Antibody Fv design against ribosomal protein bS18

The target is small ribosomal subunit protein bS18 from Mesomycoplasma hyopneumoniae: MNKKYAKKFKKKPCQFCEAKLFYIDYKDIEVLQRFINTFGKIQPSRITGNCAKHQRKLALAVKRARFVALLPFIGDRIRGNYDKTRV

The starting Fv is: VH: EVQLVQSGAEVKKPGSSVKVSCKASGGTSSYYSVSWVRQAPGQGLEWMGVIYPVKGYTNYAQKFQGRVTITADESTSTAYMELSSLRSEDTAVYYCARRGIIPLGGSVEYWGQGTLVTVSS VL: NFMLTQPHSVSESPGKTVTISCTRSSGSVFLFFEQWYQQRPGSAPTTVIYEDTNRPSGVPDRFSGSIDSSSNSASLTISGLKTEDEADYYCQSSGSRGSYRVFGGGTKLTVL

Computed backbone of the complex, before any changes:
Amino acid sequence: MNKKYAKKFKKKPCQFCEAKLFYIDYKDIEVLQRFINTFGKIQPSRITGNCAKHQRKLALAVKRARFVALLPFIGDRIRGNYDKTRV
Amino acid sequence: EVQLVQSGAEVKKPGSSVKVSCKASGGTSSYYSVSWVRQAPGQGLEWMGVIYPVKGYTNYAQKFQGRVTITADESTSTAYMELSSLRSEDTAVYYCARRGIIPLGGSVEYWGQGTLVTVSS
Amino acid sequence: NFMLTQPHSVSESPGKTVTISCTRSSGSVFLFFEQWYQQRPGSAPTTVIYEDTNRPSGVPDRFSGSIDSSSNSASLTISGLKTEDEADYYCQSSGSRGSYRVFGGGTKLTVL
């Protein structure tokens, strides 16, 4: 995997808490993408470093983004072709 | 690997509108964004707005809110940017830039060749 | 809103290493991905780094990206400088309001 996952294992605190961001907007796709692996699955909190509250808010934002077709569902990513990327 | 081809240069009078197209080839996913970015002569890059074509979600820079409209036609793989109430300071090269959503081969942004829009009386 | 601040110009000799900084005024570089674009004179921009550290296919490995939380900045490092690297370089990042995007002011790299 890439170095940002290694940095999170090095005791990085919850980045949402550090930034004092108490709302995670489902339309902020580039923020959400940082916490989704290449299979489209939300990374667990031990990898993301998010506190429990922010991990739950992240999960909700990702669910909403998938529902409105801003992000693909997990199954769409695994096969990697156009027919497999719908909501 | 995505290639973006934009419509040709245009000369416009102040007060008119311009609509620039951006046709994509080579893309395999419906999960991507298209941004429009302009560059005035000798200046840096200026973001104008973005569209996520699947549901047509758009977001515009405050400077262009009310003057810019970004649309997409998925059946032709073409995005459009329309800028109204043109002024001489809108003279610039207009670029489209397409970025995929990360589960679909990374977020590499591909750029069109640019479209010069000249606004003169 | 936030700003991305880059040096106006940098210069260095062929074969040497240059680092171009991009300081983010608000929001964390760990929350918002940074991209780097190269623009040669008369040409459209091309991506040299995406998602902080990744190189697109065809970009030489002498181009590298990094982020630093203590300075809240991204950096583009080009080693083994070649005259073909002479170009303008822009950093780009997003904010928290619906994928709002901002470019840095650009850095002119001169290879002497």

Binder residues are marked HC (heavy chain) or LC (light chain), and unmarked residues belong to the target. Numbering runs sequentially along each chain and follows no antibody scheme. Structures and outcomes here are all predictions, with no affinity measurements behind them.

The site has a charged centre, where Glu30 pairs with HC Arg99 and LC Arg101, and Arg34 with LC Asp52. HC tyrosines cover a hydrophobic patch formed by Ile29 and the Ala69 to Pro72 loop. CDR-L1 lies against Gln15, Phe16, Val31 and Phe35, while CDR-L3 hydrogen-bonds to the stretch from Lys27 to Ile29.

Trial 1. HC G105P/LC F30R is made on the starting design. HC Gly105 has no steady partner, while LC Phe30 rests on Lys12 and Gln15 and bonds to Arg34 through its backbone. The pair is predicted to be tolerated, without gain, and is not kept. The arginine preserves those contacts and adds a salt bridge to Glu18 and a hydrogen bond to the Pro13 backbone; the proline finds no partner. The cost of desolvating the new charge pair may offset its benefit.

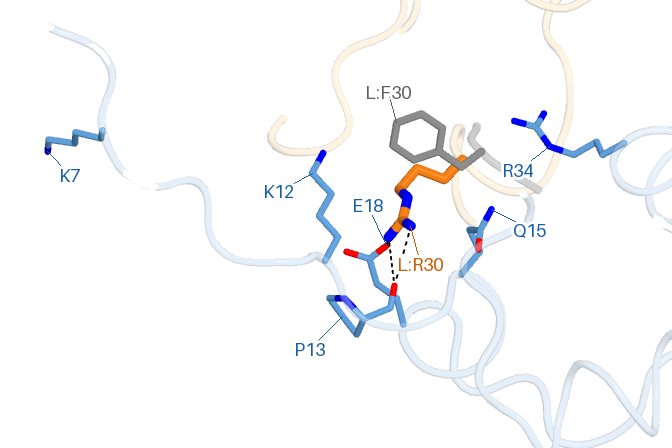
LC F30R near Lys12, Pro13, Gln15, Glu18 and Arg34, with the old side chain gray, the new one orange and target residues blue. Only one of the repeated predictions is pictured each time, with dashes for its possible hydrogen bonds; the discussion ignores those that don't recur across predictions.

Trial 2. HC G100Y/LC S94L replaces a glycine with no stable target contact and a serine that hydrogen-bonds to Glu30. The modelled interaction gets weaker, and both changes are dropped. The tyrosine engages nothing, and the leucine touches Glu30 but cannot bond to it. The pose shifts and HC Arg99 loses its Glu30 salt bridge, suggesting that leucine disturbs this polar cluster.

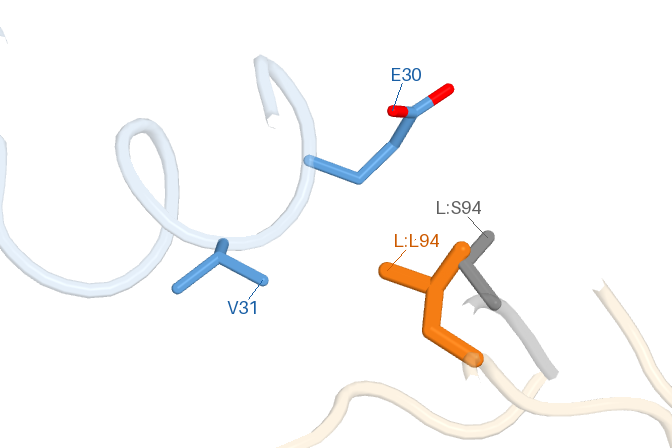
LC S94L beside Glu30 and Val31.

Trial 3. HC S33T/LC F30R again replaces the phenylalanine on Lys12 and Gln15, now along with a serine that has no lasting contact. By the model, binding is about as likely as before, so the start remains the running best. The arginine again reaches Glu18 and Pro13, and in a shifted pose also Met1 and Lys4, while the threonine stays unengaged. The added contacts do not explain the flat result.

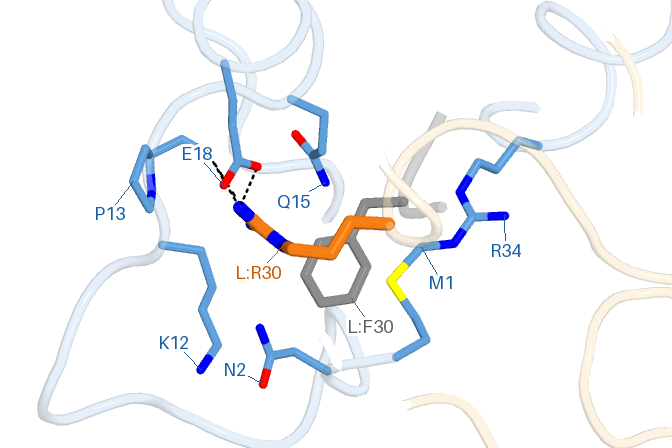
LC F30R with Met1, Lys12, Pro13, Gln15, Glu18 and Arg34.

Trial 4. HC V54W/LC E51G alters two marginal contacts: the valine grazes Ala69, and the glutamate Lys4 and Gln33. The combination is expected to hurt and is discarded. Tryptophan lies against Ala69 and Leu70 and bonds to the Ala69 backbone, while glycine makes no steady contact. However, HC Tyr31 and HC Tyr52 both lose Leu70 as the binder moves, so the large ring may displace existing packing.

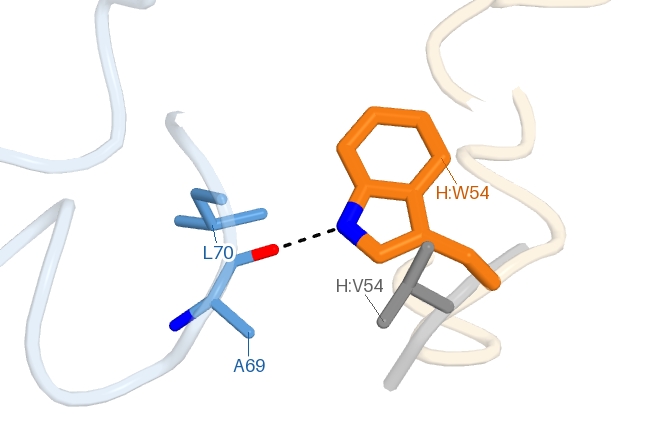
HC V54W beside Ala69 and Leu70.

Trial 5. HC L104I/LC F30V changes a leucine that brushes Arg77 and the phenylalanine on Lys12 and Gln15. The predicted effect is neutral, and neither change is carried forward. Isoleucine just reaches Thr38, and valine gives up Lys12 but keeps Gln15 and the backbone bond to Arg34. An aromatic ring seems dispensable at LC position 30, perhaps because that bond needs no particular side chain.

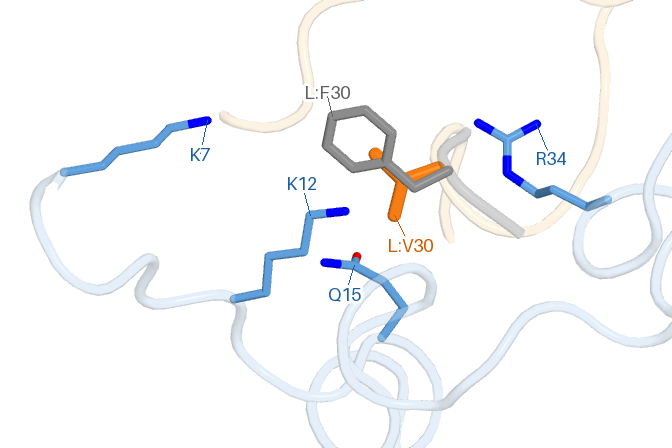
LC F30V with Lys7, Lys12, Gln15 and Arg34.

Trial 6. HC T28L replaces a threonine whose backbone bonds to the backbone of Tyr82. The design is slightly less likely to bind, by the model, and is set aside. Leucine only skims Tyr82 and Asp83, and the shifted pose lacks the bridge from LC Asp52 to Arg34. New contacts between neighbouring binder residues and the target's tail may partly make up for these losses.

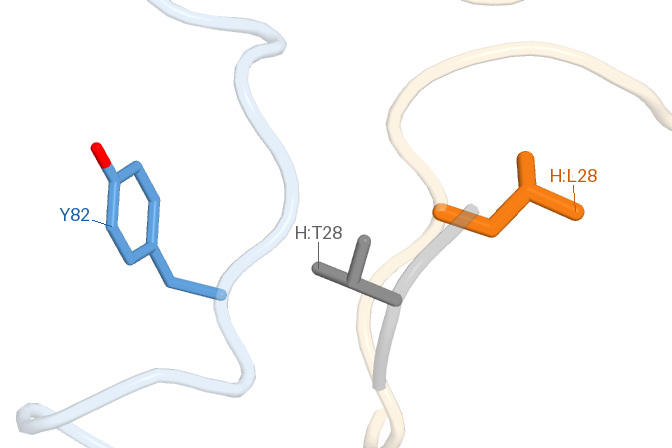
HC T28L beside Tyr82.

Trial 7. In HC I101Y/LC F33G, the isoleucine sits loosely against Ile29, Gln33, Leu70 and Leu71, and the phenylalanine leans on Arg34. The pair is predicted to be advantageous and becomes the running best. Tyrosine settles against Ile29, Leu70 and Leu71 and bonds to the Leu70 backbone, which plausibly suits a hydrophobic patch edged with exposed main chain. Glycine hardly reaches Arg34, but LC Leu31 gains a backbone bond to it in the new pose. Either change could contribute.

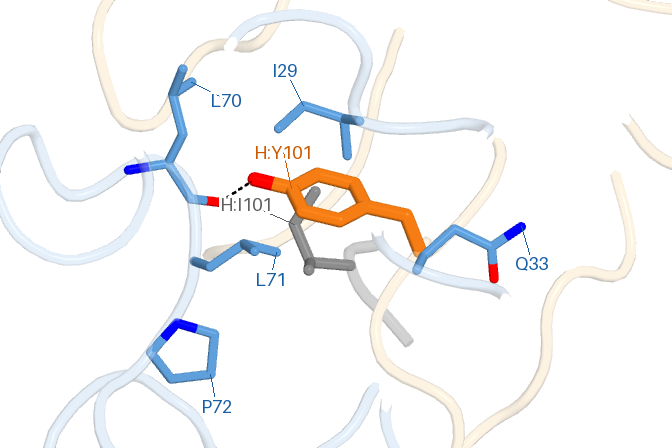
HC I101Y among Ile29, Gln33, Leu70, Leu71 and Pro72.

Trial 8. HC G100Y is tried alone on the new running best, where the glycine still has no steady partner. The modelled interaction gets slightly stronger, and the change is kept. The tyrosine makes no stable target contact either, but HC Gly105 gains a backbone bond to Gln33, so the effect may come through the shape of CDR-H3. This points to LC S94L as the liability in trial 2, although the background differs.

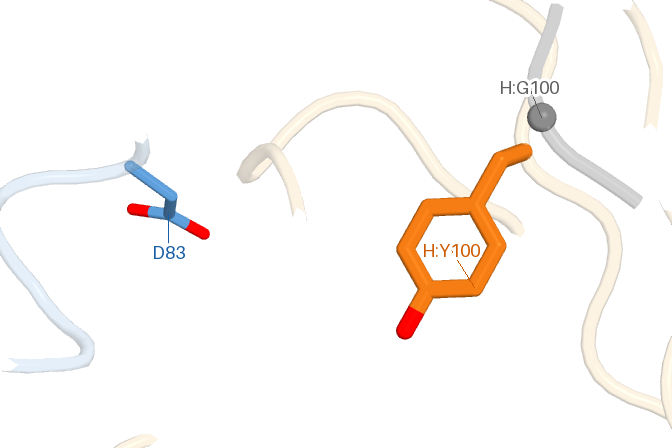
HC G100Y with Asp83.

Trial 9. LC S28I/E51T replaces a serine lightly touching Gln15 and Ala19, and a glutamate that by now hydrogen-bonds to Gln33 and forms a salt bridge with Arg34. The changes are predicted to be damaging and are dropped. Isoleucine meets Glu18 and Ala19, but threonine only grazes Arg34, and CDR-H2 loses packing as the pose moves. The new hydrophobic contact probably fails to repay these losses.

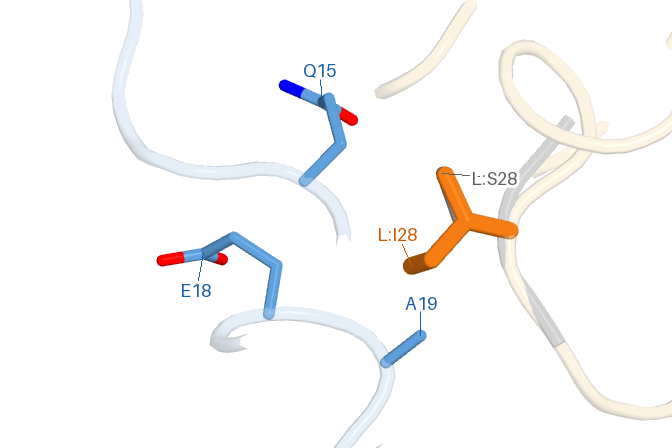
LC S28I near Gln15, Glu18 and Ala19.

Trial 10. HC K55W/LC E51Q changes a lysine lying on Val68 and the same glutamate at Gln33 and Arg34. Binding becomes less likely, by the model, and the running best stands. Tryptophan spreads over Tyr26, Lys27, Val68 and Leu70, while glutamine touches Arg34 without either polar bond. HC Val54 loses its packing and HC Tyr101 its bond to Leu70, so crowding, the missing charge or both may be responsible.

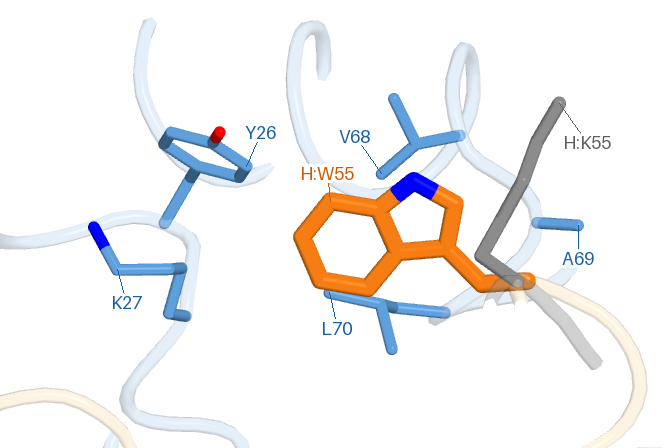
HC K55W with Tyr26, Lys27, Val68, Ala69 and Leu70.

Trial 11. HC G105P replaces the glycine whose backbone now bonds to Gln33. The modelled interaction stays about level, and the change is not adopted. Proline, which has no amide hydrogen, makes no steady contact. HC Ile102 and HC Pro103 pick up Tyr82 in the shifted pose, which may balance the lost bond.

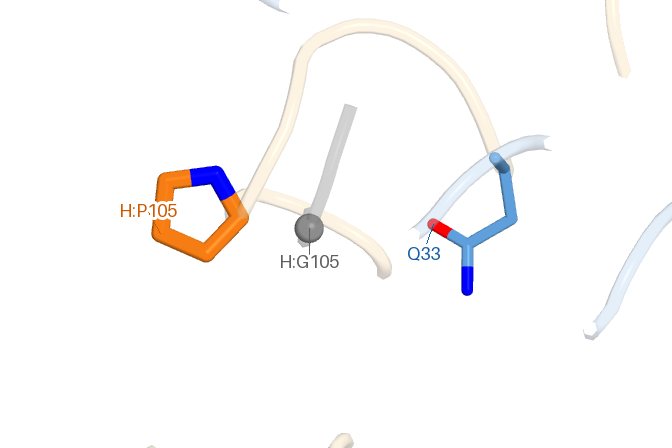
HC G105P near Gln33.

Trial 12. HC L104H/LC D52E alters a leucine resting on Ile36 and Asn37 and an aspartate paired with Arg34. The pair is expected neither to help nor to hurt, and is left behind. Histidine bonds to Asp83 and Thr85 and touches Arg86. The new glutamate keeps the Arg34 bridge, while LC Glu51 loses its bonds to Gln33 and Arg34. This looks like an even trade, and suggests that those two bonds are not essential in every pose.

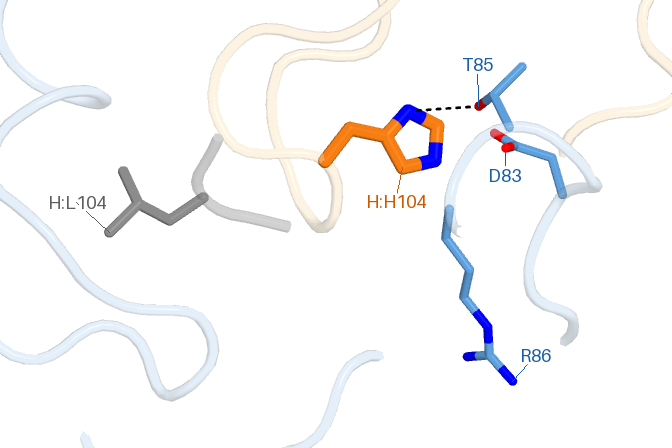
HC L104H with Asp83, Thr85 and Arg86, the old binder overlaid on the new pose.

Trial 13. In HC R99E/LC S99L, the arginine forms a salt bridge with Glu30, and the serine bonds to the backbones of Lys27 and Ile29 and, through its own backbone, to Asp28. The pair is predicted to be severely damaging and is rejected. No reliable pose emerges, so new contacts cannot be assigned. Placing an acid beside Glu30 and removing the serine hydroxyl are both plausible causes.

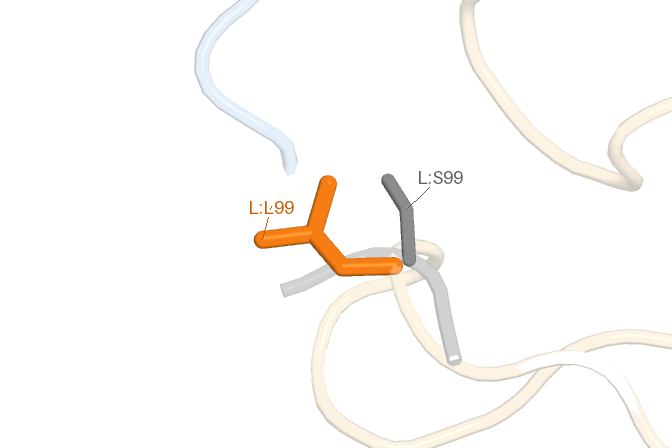
LC S99L, with the old binder overlaid on the new pose and no target residue near enough to draw.

Trial 14. HC L104R/LC F30R replaces the leucine on Ile36 and Asn37 and the phenylalanine, which here touches Gln15 and retains its backbone bond to Arg34. The modelled interaction gets stronger, making this the running best. LC Arg30 again bonds to Glu18 and Pro13, despite the like charge of nearby Lys12. HC Arg104 lies against Arg34, and HC Pro103 gains Tyr82. Since LC F30R brings no net gain in trials 1 and 3, the benefit may depend on HC L104R, the changes already kept, or the combination.

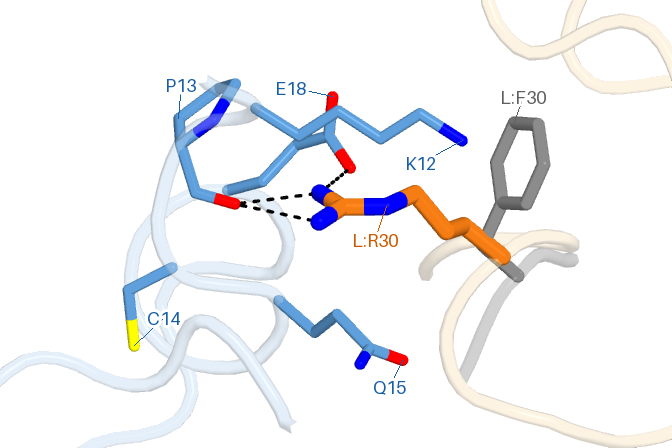
LC F30R among Lys12, Pro13, Cys14, Gln15 and Glu18.

Trial 15. HC Y57D/LC R97G replaces a tyrosine lying along Lys27 and an arginine that rests on Tyr23 and bonds to Asp28 through its backbone. The changes are expected to hurt and are not kept. Aspartate only brushes Lys27 and Leu70, forming no salt bridge, and glycine keeps the Asp28 bond but loses Tyr23. HC Tyr101 also loses Leu71 and its Leu70 bond, so the larger side chains may have been steadying the pose.

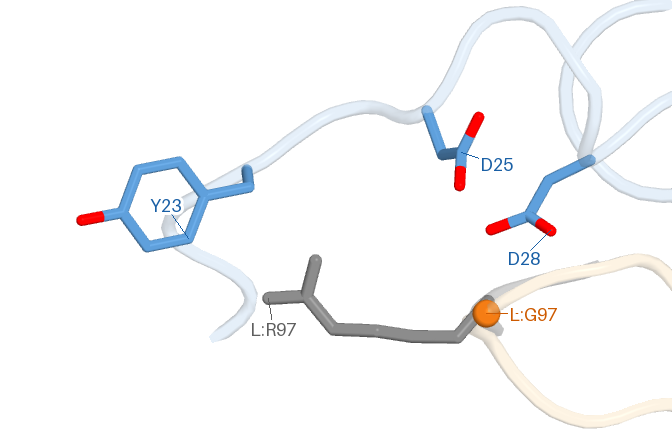
LC R97G near Tyr23, Asp25 and Asp28.

The best design overall comes from trial 14 and carries HC G100Y/I101Y/L104R and LC F30R/F33G. By the model it is far more likely to bind than the start, though confidence in its interface is moderate.

Its sequence is: VH: EVQLVQSGAEVKKPGSSVKVSCKASGGTSSYYSVSWVRQAPGQGLEWMGVIYPVKGYTNYAQKFQGRVTITADESTSTAYMELSSLRSEDTAVYYCARRYYIPRGGSVEYWGQGTLVTVSS VL: NFMLTQPHSVSESPGKTVTISCTRSSGSVRLFGEQWYQQRPGSAPTTVIYEDTNRPSGVPDRFSGSIDSSSNSASLTISGLKTEDEADYYCQSSGSRGSYRVFGGGTKLTVL

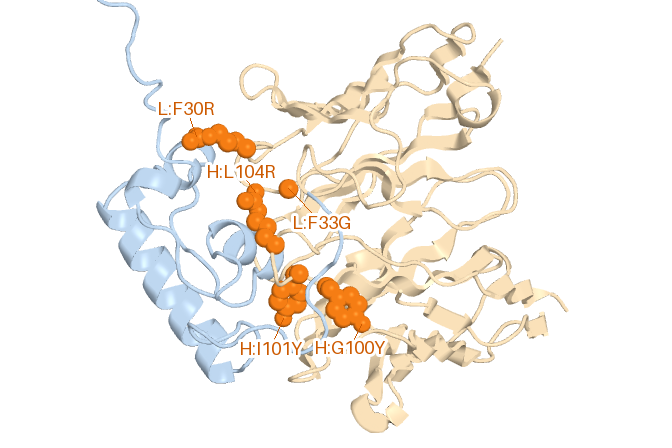
The final complex, with the target pale blue, the binder pale orange and the side chains that differ from the start as orange spheres.

For this target, the predictions favor complementary charges at the centre: HC Arg99 and LC Arg101 at Glu30, and LC Glu51 and an acid at LC position 52 facing Arg34. Small polar residues suit LC positions 94 and 99. The patch around Ile29, Leu70 and Leu71 is matched by tyrosines at HC positions 31, 52 and 101, while LC Leu31 covers Phe16, Val31 and Phe35. Tyrosine at HC position 100 is expected to help slightly. Support for HC Tyr101 with LC Gly33, and for HC Arg104 with LC Arg30, applies to each pair as a whole.

The predictions disfavor designs that disrupt the polar contacts from Lys27 to Glu30, replace LC Glu51, put tryptophan at HC position 54 or 55, or shorten HC Tyr57 and LC Arg97, although all of this evidence comes from paired changes. Extra contacts at a changed residue are a poor guide on their own, because they often come with losses elsewhere in the interface.